# Designing a minibinder against A0A1-type ATP synthase subunit F

The target was the A0 subunit F of the A0A1-type ATP synthase from sulfur-oxidizing symbionts.

Target sequence: MQSEVLFIGDEVTAAGFRLAGVTVMTPEKEKLNEVLAQVCEHASLILVTAEFIESLDSQLQQEYMMKVSPMIVVIADINNGVPVTDLAVQVRRTLGILE

Starting minibinder: GLKELRKELKEVEPDYVKDLRKLLKEVKEMAESPDASQGTKKEIARKLNDFREKYKDTVIEIVALHVLIALEQRREAREVLHN

Co-folded model of the target and the binder:
């Protein structure tokens, strides 16, 4: 069985990982447990955003956090809660491209 | 326009991608080690956090540039259809 690094989270955070060739999944939070159950059979490392993990009930969170194989690592989202539209406006002004 | 946005992206994205791929290879090998433990998990998290801090402004710019490119592509597609 080939092992992979997978990312699960929001589309904004996923974009950075996808550029580096990581397989990304951006499910609805309500589907996270179903997705995790499916991918745990095929991954060696799963990266999940804090917001997504926190959507699971506490028993499930504990069960996934206790796993060592596959390893499930919680990461922060890229924009720390800032809407993506605000980030794009900020970049646009800094670059002077679209005033 | 799209040309300027893509130029700016090309100036920042390659270094980010190269460094992230290197980190991902490292953490993947750590996770696959027969000796992997909860300590390994904490070290992987630390390495990913250190990378995030190193590239925080750069990754924000890259993600925002992709959004701007997508929006501009949509605007230009509408112009083609209505012109």
């Amino acid at each position: 069985m080939q092992s992979e690094v997978l990312f699960i989270g929001d589309e904004v955070t996923a974009a950075g990982f996808r550029l580096a060739g990581v397989t990304v999944m951006t499910p609805e939070k309500e589907k996270l447990n179903e997705v995790l159950a499916q991918v745990c059979e095929h991954a060696s490392l799963i990266l999940v955003t804090a917001e997504f993990i926190e959507s699971l009930d506490s028993q499930l969170q504990q069960e996934y956090m206790m796993k060592v194989s596959p390893m499930i690592v919680v990461i922060a989202d890229i924009n720390n809660g800032v809407p993506v539209t605000d980030l794009a406006v900020q970049v646009r002004r800094t670059l002077g491209i679209l005033e | 326009g799209l040309k300027e946005l893509r130029k700016e992206l090309k100036e920042v994205e390659p270094d980010y991608v190269k460094d992230l791929r290197k980190l991902l290879k490292e953490v993947k090998e750590m996770a696959e080690s027969p000796d992997a433990s909860q300590g390994t998990k904490k070290e992987i998290a630390r390495k990913l956090n250190d990378f995030r801090e190193k590239y925080k402004d750069t990754v924000i710019e890259i993600v925002a540039l992709h959004v701007l490119i997508a929006l501009e592509q949509r605007r230009e597609a509408r112009e083609v259809l209505h012109n």

All structures and effects described here were computed, and none was measured in an experiment.

## Variant 1: V27Y and A31I

The starting design served as the baseline. In its first helix, V27 rested against target L45, and A31 against target L45 and M71. Enlarging both sharply decreased predicted affinity. No reliable binding pose emerged, perhaps because the target's strands left too little room for one or both side chains.

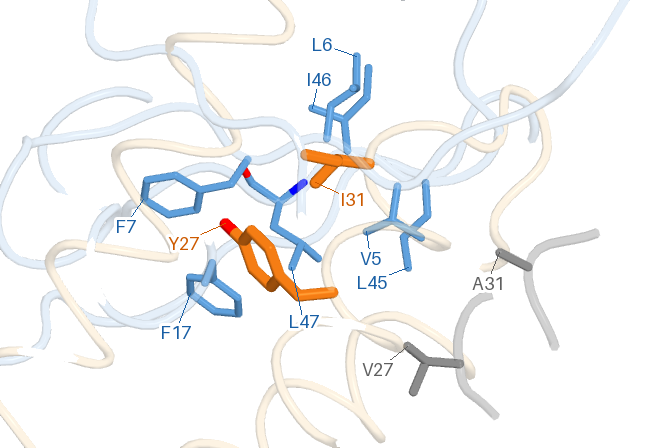
V27Y and A31I are overlaid on the earlier pose near target F17, L45 and L47, with old side chains gray, new ones orange and target residues blue. Throughout, dashed lines are the polar contacts of just the one model drawn; the text goes by what most predictions agree on, which may be fewer bonds.

## Variant 2: L65I

Binder L65, in the second helix, only grazed target V91 and L95. Predicted affinity was essentially unchanged with isoleucine, and the baseline stood. I65 still brushed V91, and such a peripheral position probably cared little about branching.

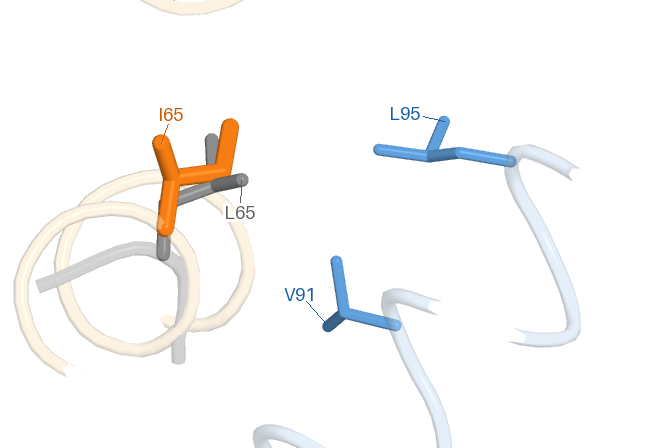
L65I is shown with target V91 and L95.

## Variant 3: K41P and A64I

In the second helix, K41 hydrogen-bonded to the backbone of target M65 and I72 and lay against M65 and M71, while A64 met target A88 and V91. The predicted effect was strongly negative, and the complex could not be modelled with confidence. Proline cannot donate those hydrogen bonds and tends to break helices, though crowding by isoleucine may also have contributed.

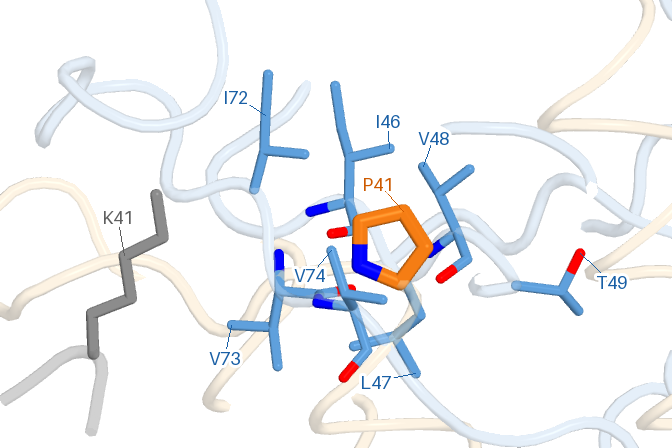
K41P is overlaid on the earlier pose near target L47, I72 and V73.

## Variant 4: L48W and L68V

Both leucines belonged to the second helix, L48 contacting target I75 and L68 contacting target A88 and R92. Predicted affinity fell steeply. W48 kept I75, reached target F17 and hydrogen-bonded to the backbone of target A76, while V68 merely skimmed target V91. The indole may have fitted poorly despite its added contacts, but neither replacement was tested alone.

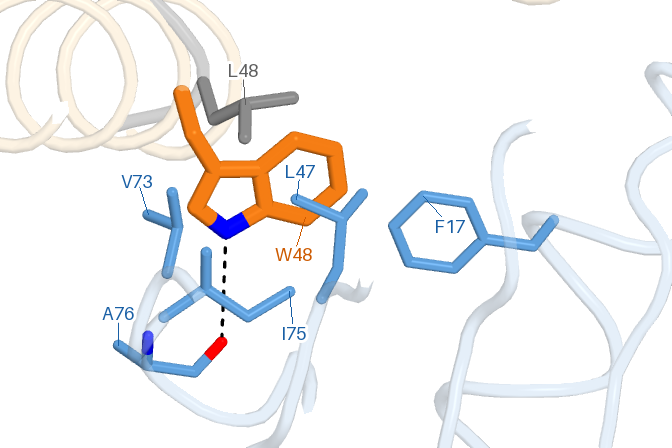
L48W is shown with target F17, I75 and A76.

## Variant 5: E32I and I44Y

Binder E32, in the first helix, hydrogen-bonded to target S44, and binder I44, in the second, sat against target V73. This pair brought a large decrease in predicted affinity and left no dependable pose. Isoleucine could not supply the hydrogen bond, and tyrosine may have been too bulky for the strand surface.

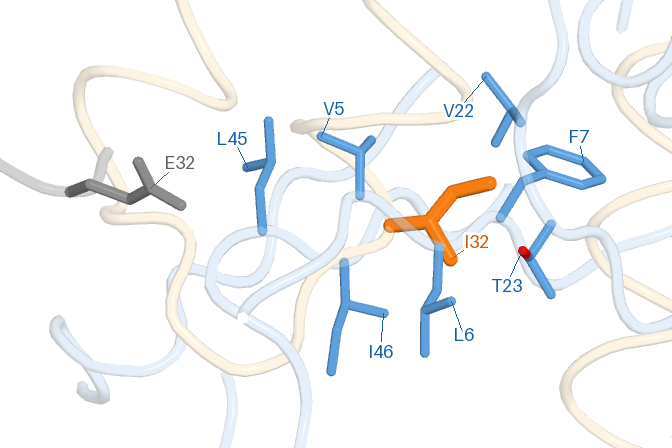
E32I is overlaid on the earlier pose near target V5, V22 and L45.

## Variant 6: E13K and A64G

Binder E13, in the first helix, lightly touched target L19, while binder A64 faced target A88 and V91. The predicted effect was negative. K13 made no persistent contact, and G64 only brushed V91. Glycine removes a methyl group and weakens helices, but the charge reversal could equally have been responsible.

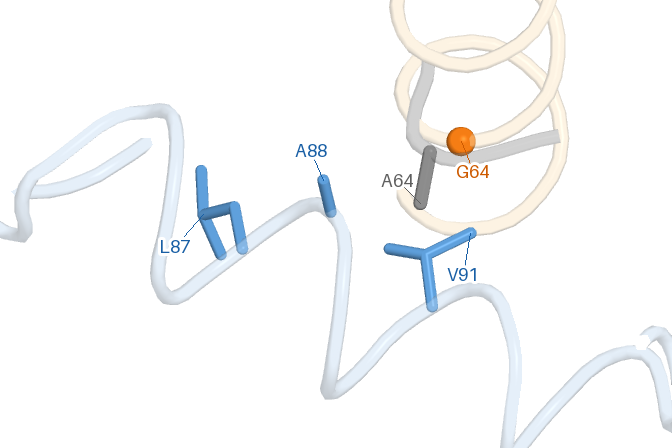
A64G is shown with target L87, A88 and V91.

## Variant 7: R21K

Binder R21 lay against target A20 from the first helix. The replacement was neutral for predicted affinity and was not kept. Lysine held the same contact, suggesting that either long, basic side chain could cover this alanine.

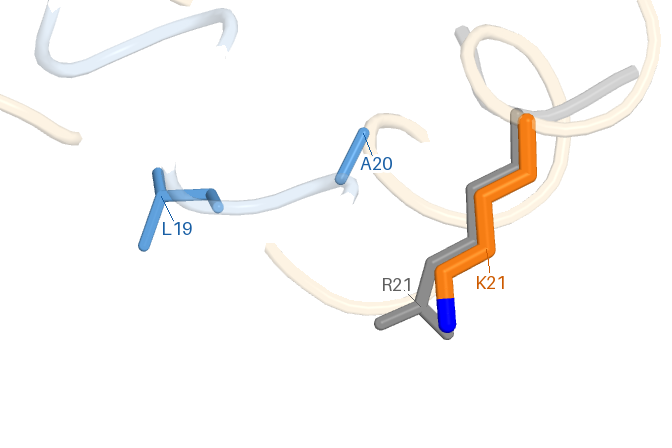
R21K is shown with target L19 and A20.

## Variant 8: E13D and K41R

These replacements preserved charge at binder E13, beside target L19, and at binder K41, which bonded to the backbone of target M65 and I72. Predicted affinity hardly moved, so the baseline remained. D13 had no lasting contact. R41 kept the M65 bond, lost that to I72 and lay against target M65, M71 and V73. A long, positive donor apparently still suited these backbone carbonyls.

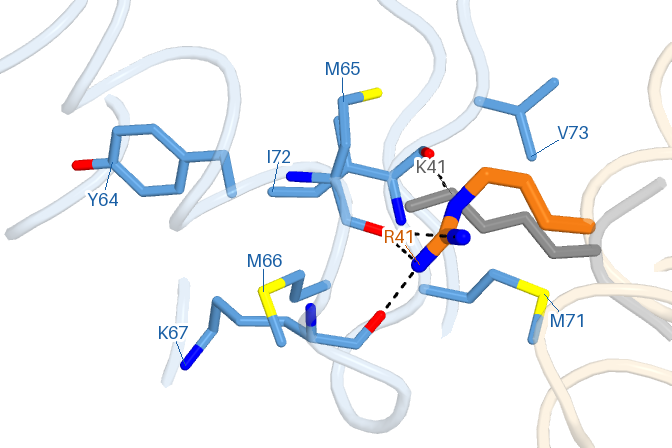
K41R is shown with target M65, M71, I72 and V73.

## Variant 9: L24M and R52I

Binder L24, in the first helix, contacted target V22, and binder R52, in the second, contacted target A76. Predicted affinity increased, and this variant became the baseline.

M24 retained V22 and extended to target F17 and L47, while I52 settled against target I75. Binder N49 also gained contact with I75 and a hydrogen bond to the A76 backbone. Both new side chains plausibly suited this hydrophobic surface, but their contributions could not be separated.

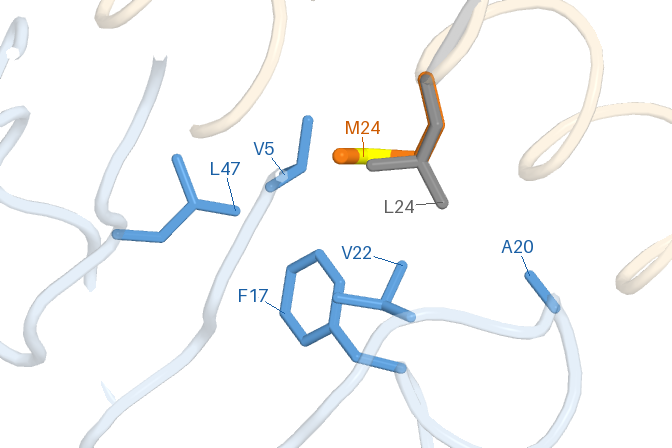
L24M is shown with target F17, V22 and L47.

## Variant 10: K28R and I62A

In the first helix, K28 leaned on target V5, and in the second, I62 was marginally in touch with target L19. Together the replacements decreased predicted affinity. Both positions kept those contacts, although binder Y16 no longer nestled against target G16. The contacts offered no clear explanation.

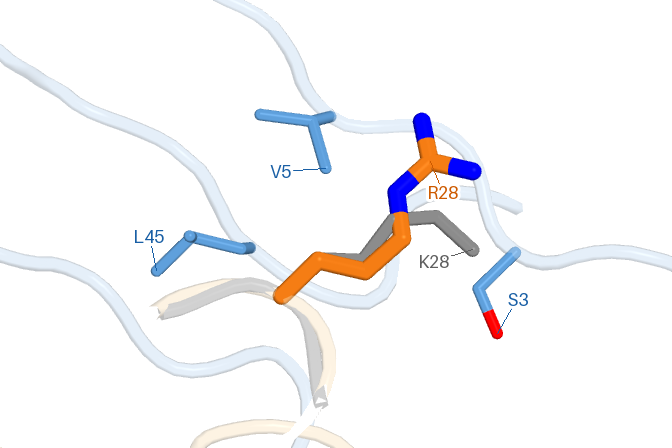
K28R is shown with target S3, V5 and L45.

## Variant 11: E13S

Here binder E13, with its faint contact to target L19, was replaced alone. The predicted effect was negative. Serine still grazed L19, but binder Y16 lost that residue, and binder V63 shifted from target A15 to V12. The glutamate's charge may have mattered indirectly, which would fit the earlier tolerance of aspartate.

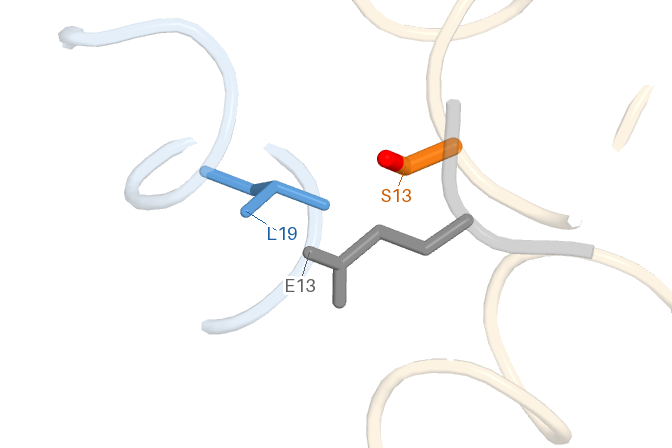
E13S is shown with target L19.

## Variant 12: E32L and L48D

Binder E32 supplied the hydrogen bond to target S44, and binder L48 now touched both target L47 and I75. Predicted affinity dropped sharply. The binder adopted a different pose, with L32 making no stable contact and D48 beside target L19. Burying a carboxylate against hydrophobic strands would be costly and may have driven the move, although the lost hydrogen bond could also have contributed.

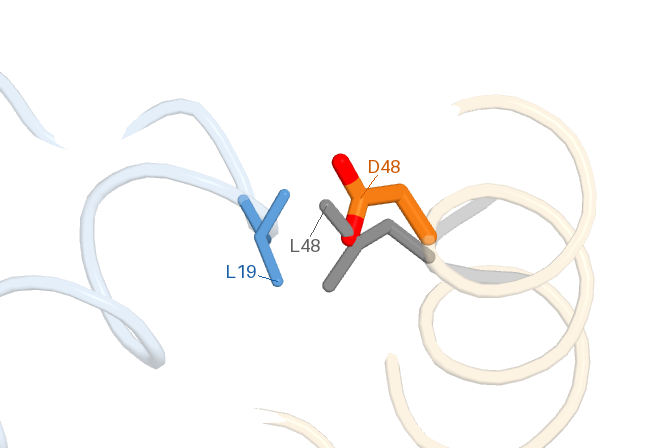
L48D is shown near target L19, with the old binder overlaid on the new pose.

## Variant 13: Y16Q and V63L

From the first helix, Y16 covered target G16 and L19 and hydrogen-bonded to the G16 backbone. From the second, V63 met target A15. The predicted effect was large and negative. Q16 had no sustained contact, and L63 touched target V12 instead. A flat ring fits well over the space a glycine leaves on a helix, so losing it was a plausible cause, though not an isolated one.

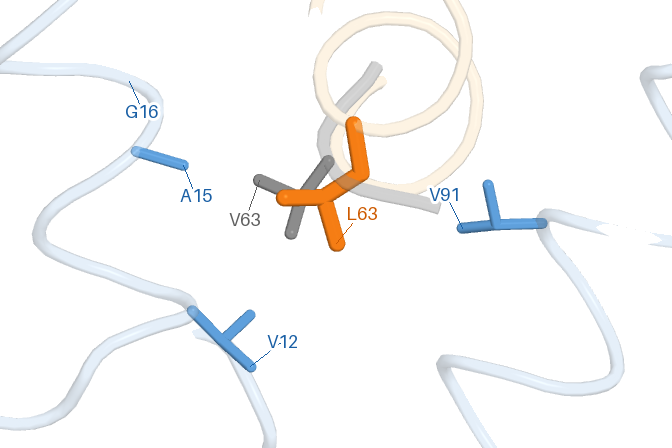
V63L is shown with target V12, A15 and G16.

## Variant 14: V59W

Binder V59, in the second helix, touched target I78. Tryptophan left predicted affinity about level and was not carried forward. It kept I78, reached target T13, G16 and F17, and hydrogen-bonded to the target V12 backbone, while binder N49 lost target I75. There seemed to be room for a large ring, but more contacts brought no net benefit.

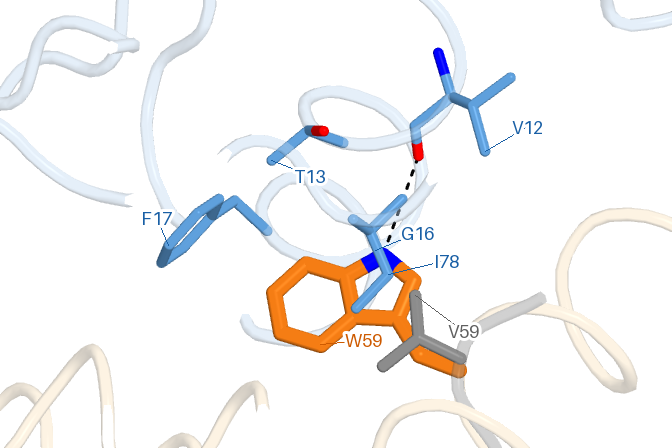
V59W is shown with target V12, T13, G16, F17 and I78.

## Variant 15: M24I

Binder M24 lay among target F17, V22 and L47. No appreciable change in predicted affinity followed, and methionine stayed. Isoleucine kept F17 and V22 and exchanged L47 for target V5, suggesting that this patch accepted hydrophobic side chains of different shapes.

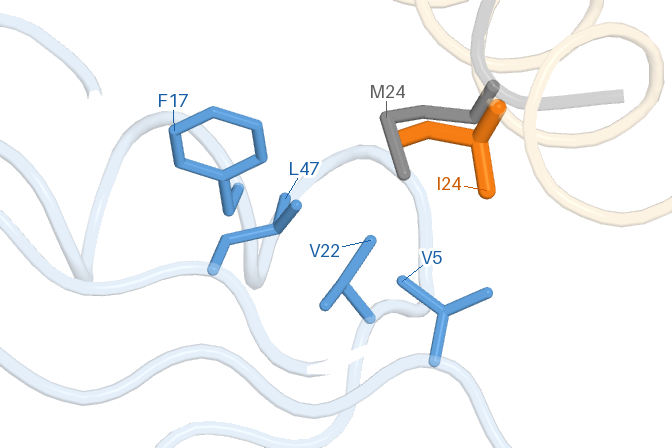
M24I is shown with target V5, F17, V22 and L47.

## Variant 16: L68E

Binder L68 rested against V91 and R92 in the target's last helix. The predicted effect was positive, and E68 joined the baseline.

The glutamate itself made no consistent target contact. Instead, binder H66 gained target L95, and binder V67 gained target Q90 and L95. A side chain that prefers solvent may have let the helices settle together differently; no salt bridge to R92 was evident.

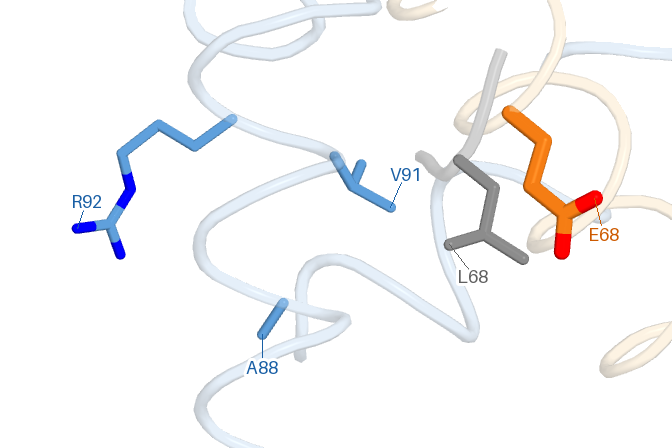
L68E is shown with target A88, V91 and R92.

## Variant 17: E13Y

Binder E13 still only skirted target L19. With tyrosine, predicted affinity decreased greatly. Y13 made fuller contact with L19, but binder H66 lost target L95, and binder V67 lost target Q90 and V91. As with serine, removing the acid appeared to disturb distant packing, though the contacts did not reveal how.

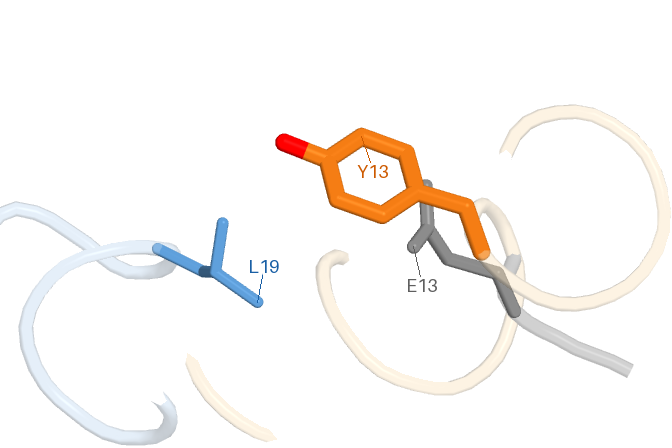
E13Y is shown with target L19.

## The final design

The best design was variant 16, carrying L24M, R52I and L68E. Its predicted affinity was far higher than that of the start, and its interface was modelled with confidence.

Final minibinder: GLKELRKELKEVEPDYVKDLRKLMKEVKEMAESPDASQGTKKEIARKLNDFIEKYKDTVIEIVALHVEIALEQRREAREVLHN

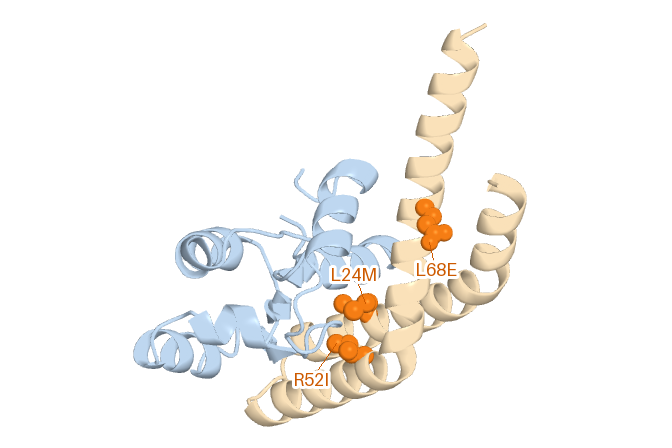
The final complex is shown with the target pale blue, the binder pale orange and the side chains that differ from the start as orange spheres.

## What the predictions favored

The predictions favored aliphatic side chains over the target's hydrophobic surface around F17, V22, L45, L47, M71, V73 and I75. On the binder, that meant methionine or isoleucine at 24, small residues at 27 and 31, and I44, L48 and I52, although most of these preferences came from paired replacements.

Around that core, the better-ranked designs kept binder Y16 over target G16 and L19, binder E32 bonded to target S44, and lysine or arginine at binder 41 for the backbone near target M65. Binder H66 and V67 engaged the target's last helix, with A64 retained and glutamate preferred to leucine at 68. An acidic residue was favored at binder 13 despite its minimal contact.

The changes to avoid, judging by the predictions, were added bulk against the target's strands, charge at binder 48, proline or glycine at the tested helical positions, and loss of the hydrogen-bonding side chains at binder 16, 32 and 41. Extra contacts alone were a poor guide to predicted affinity.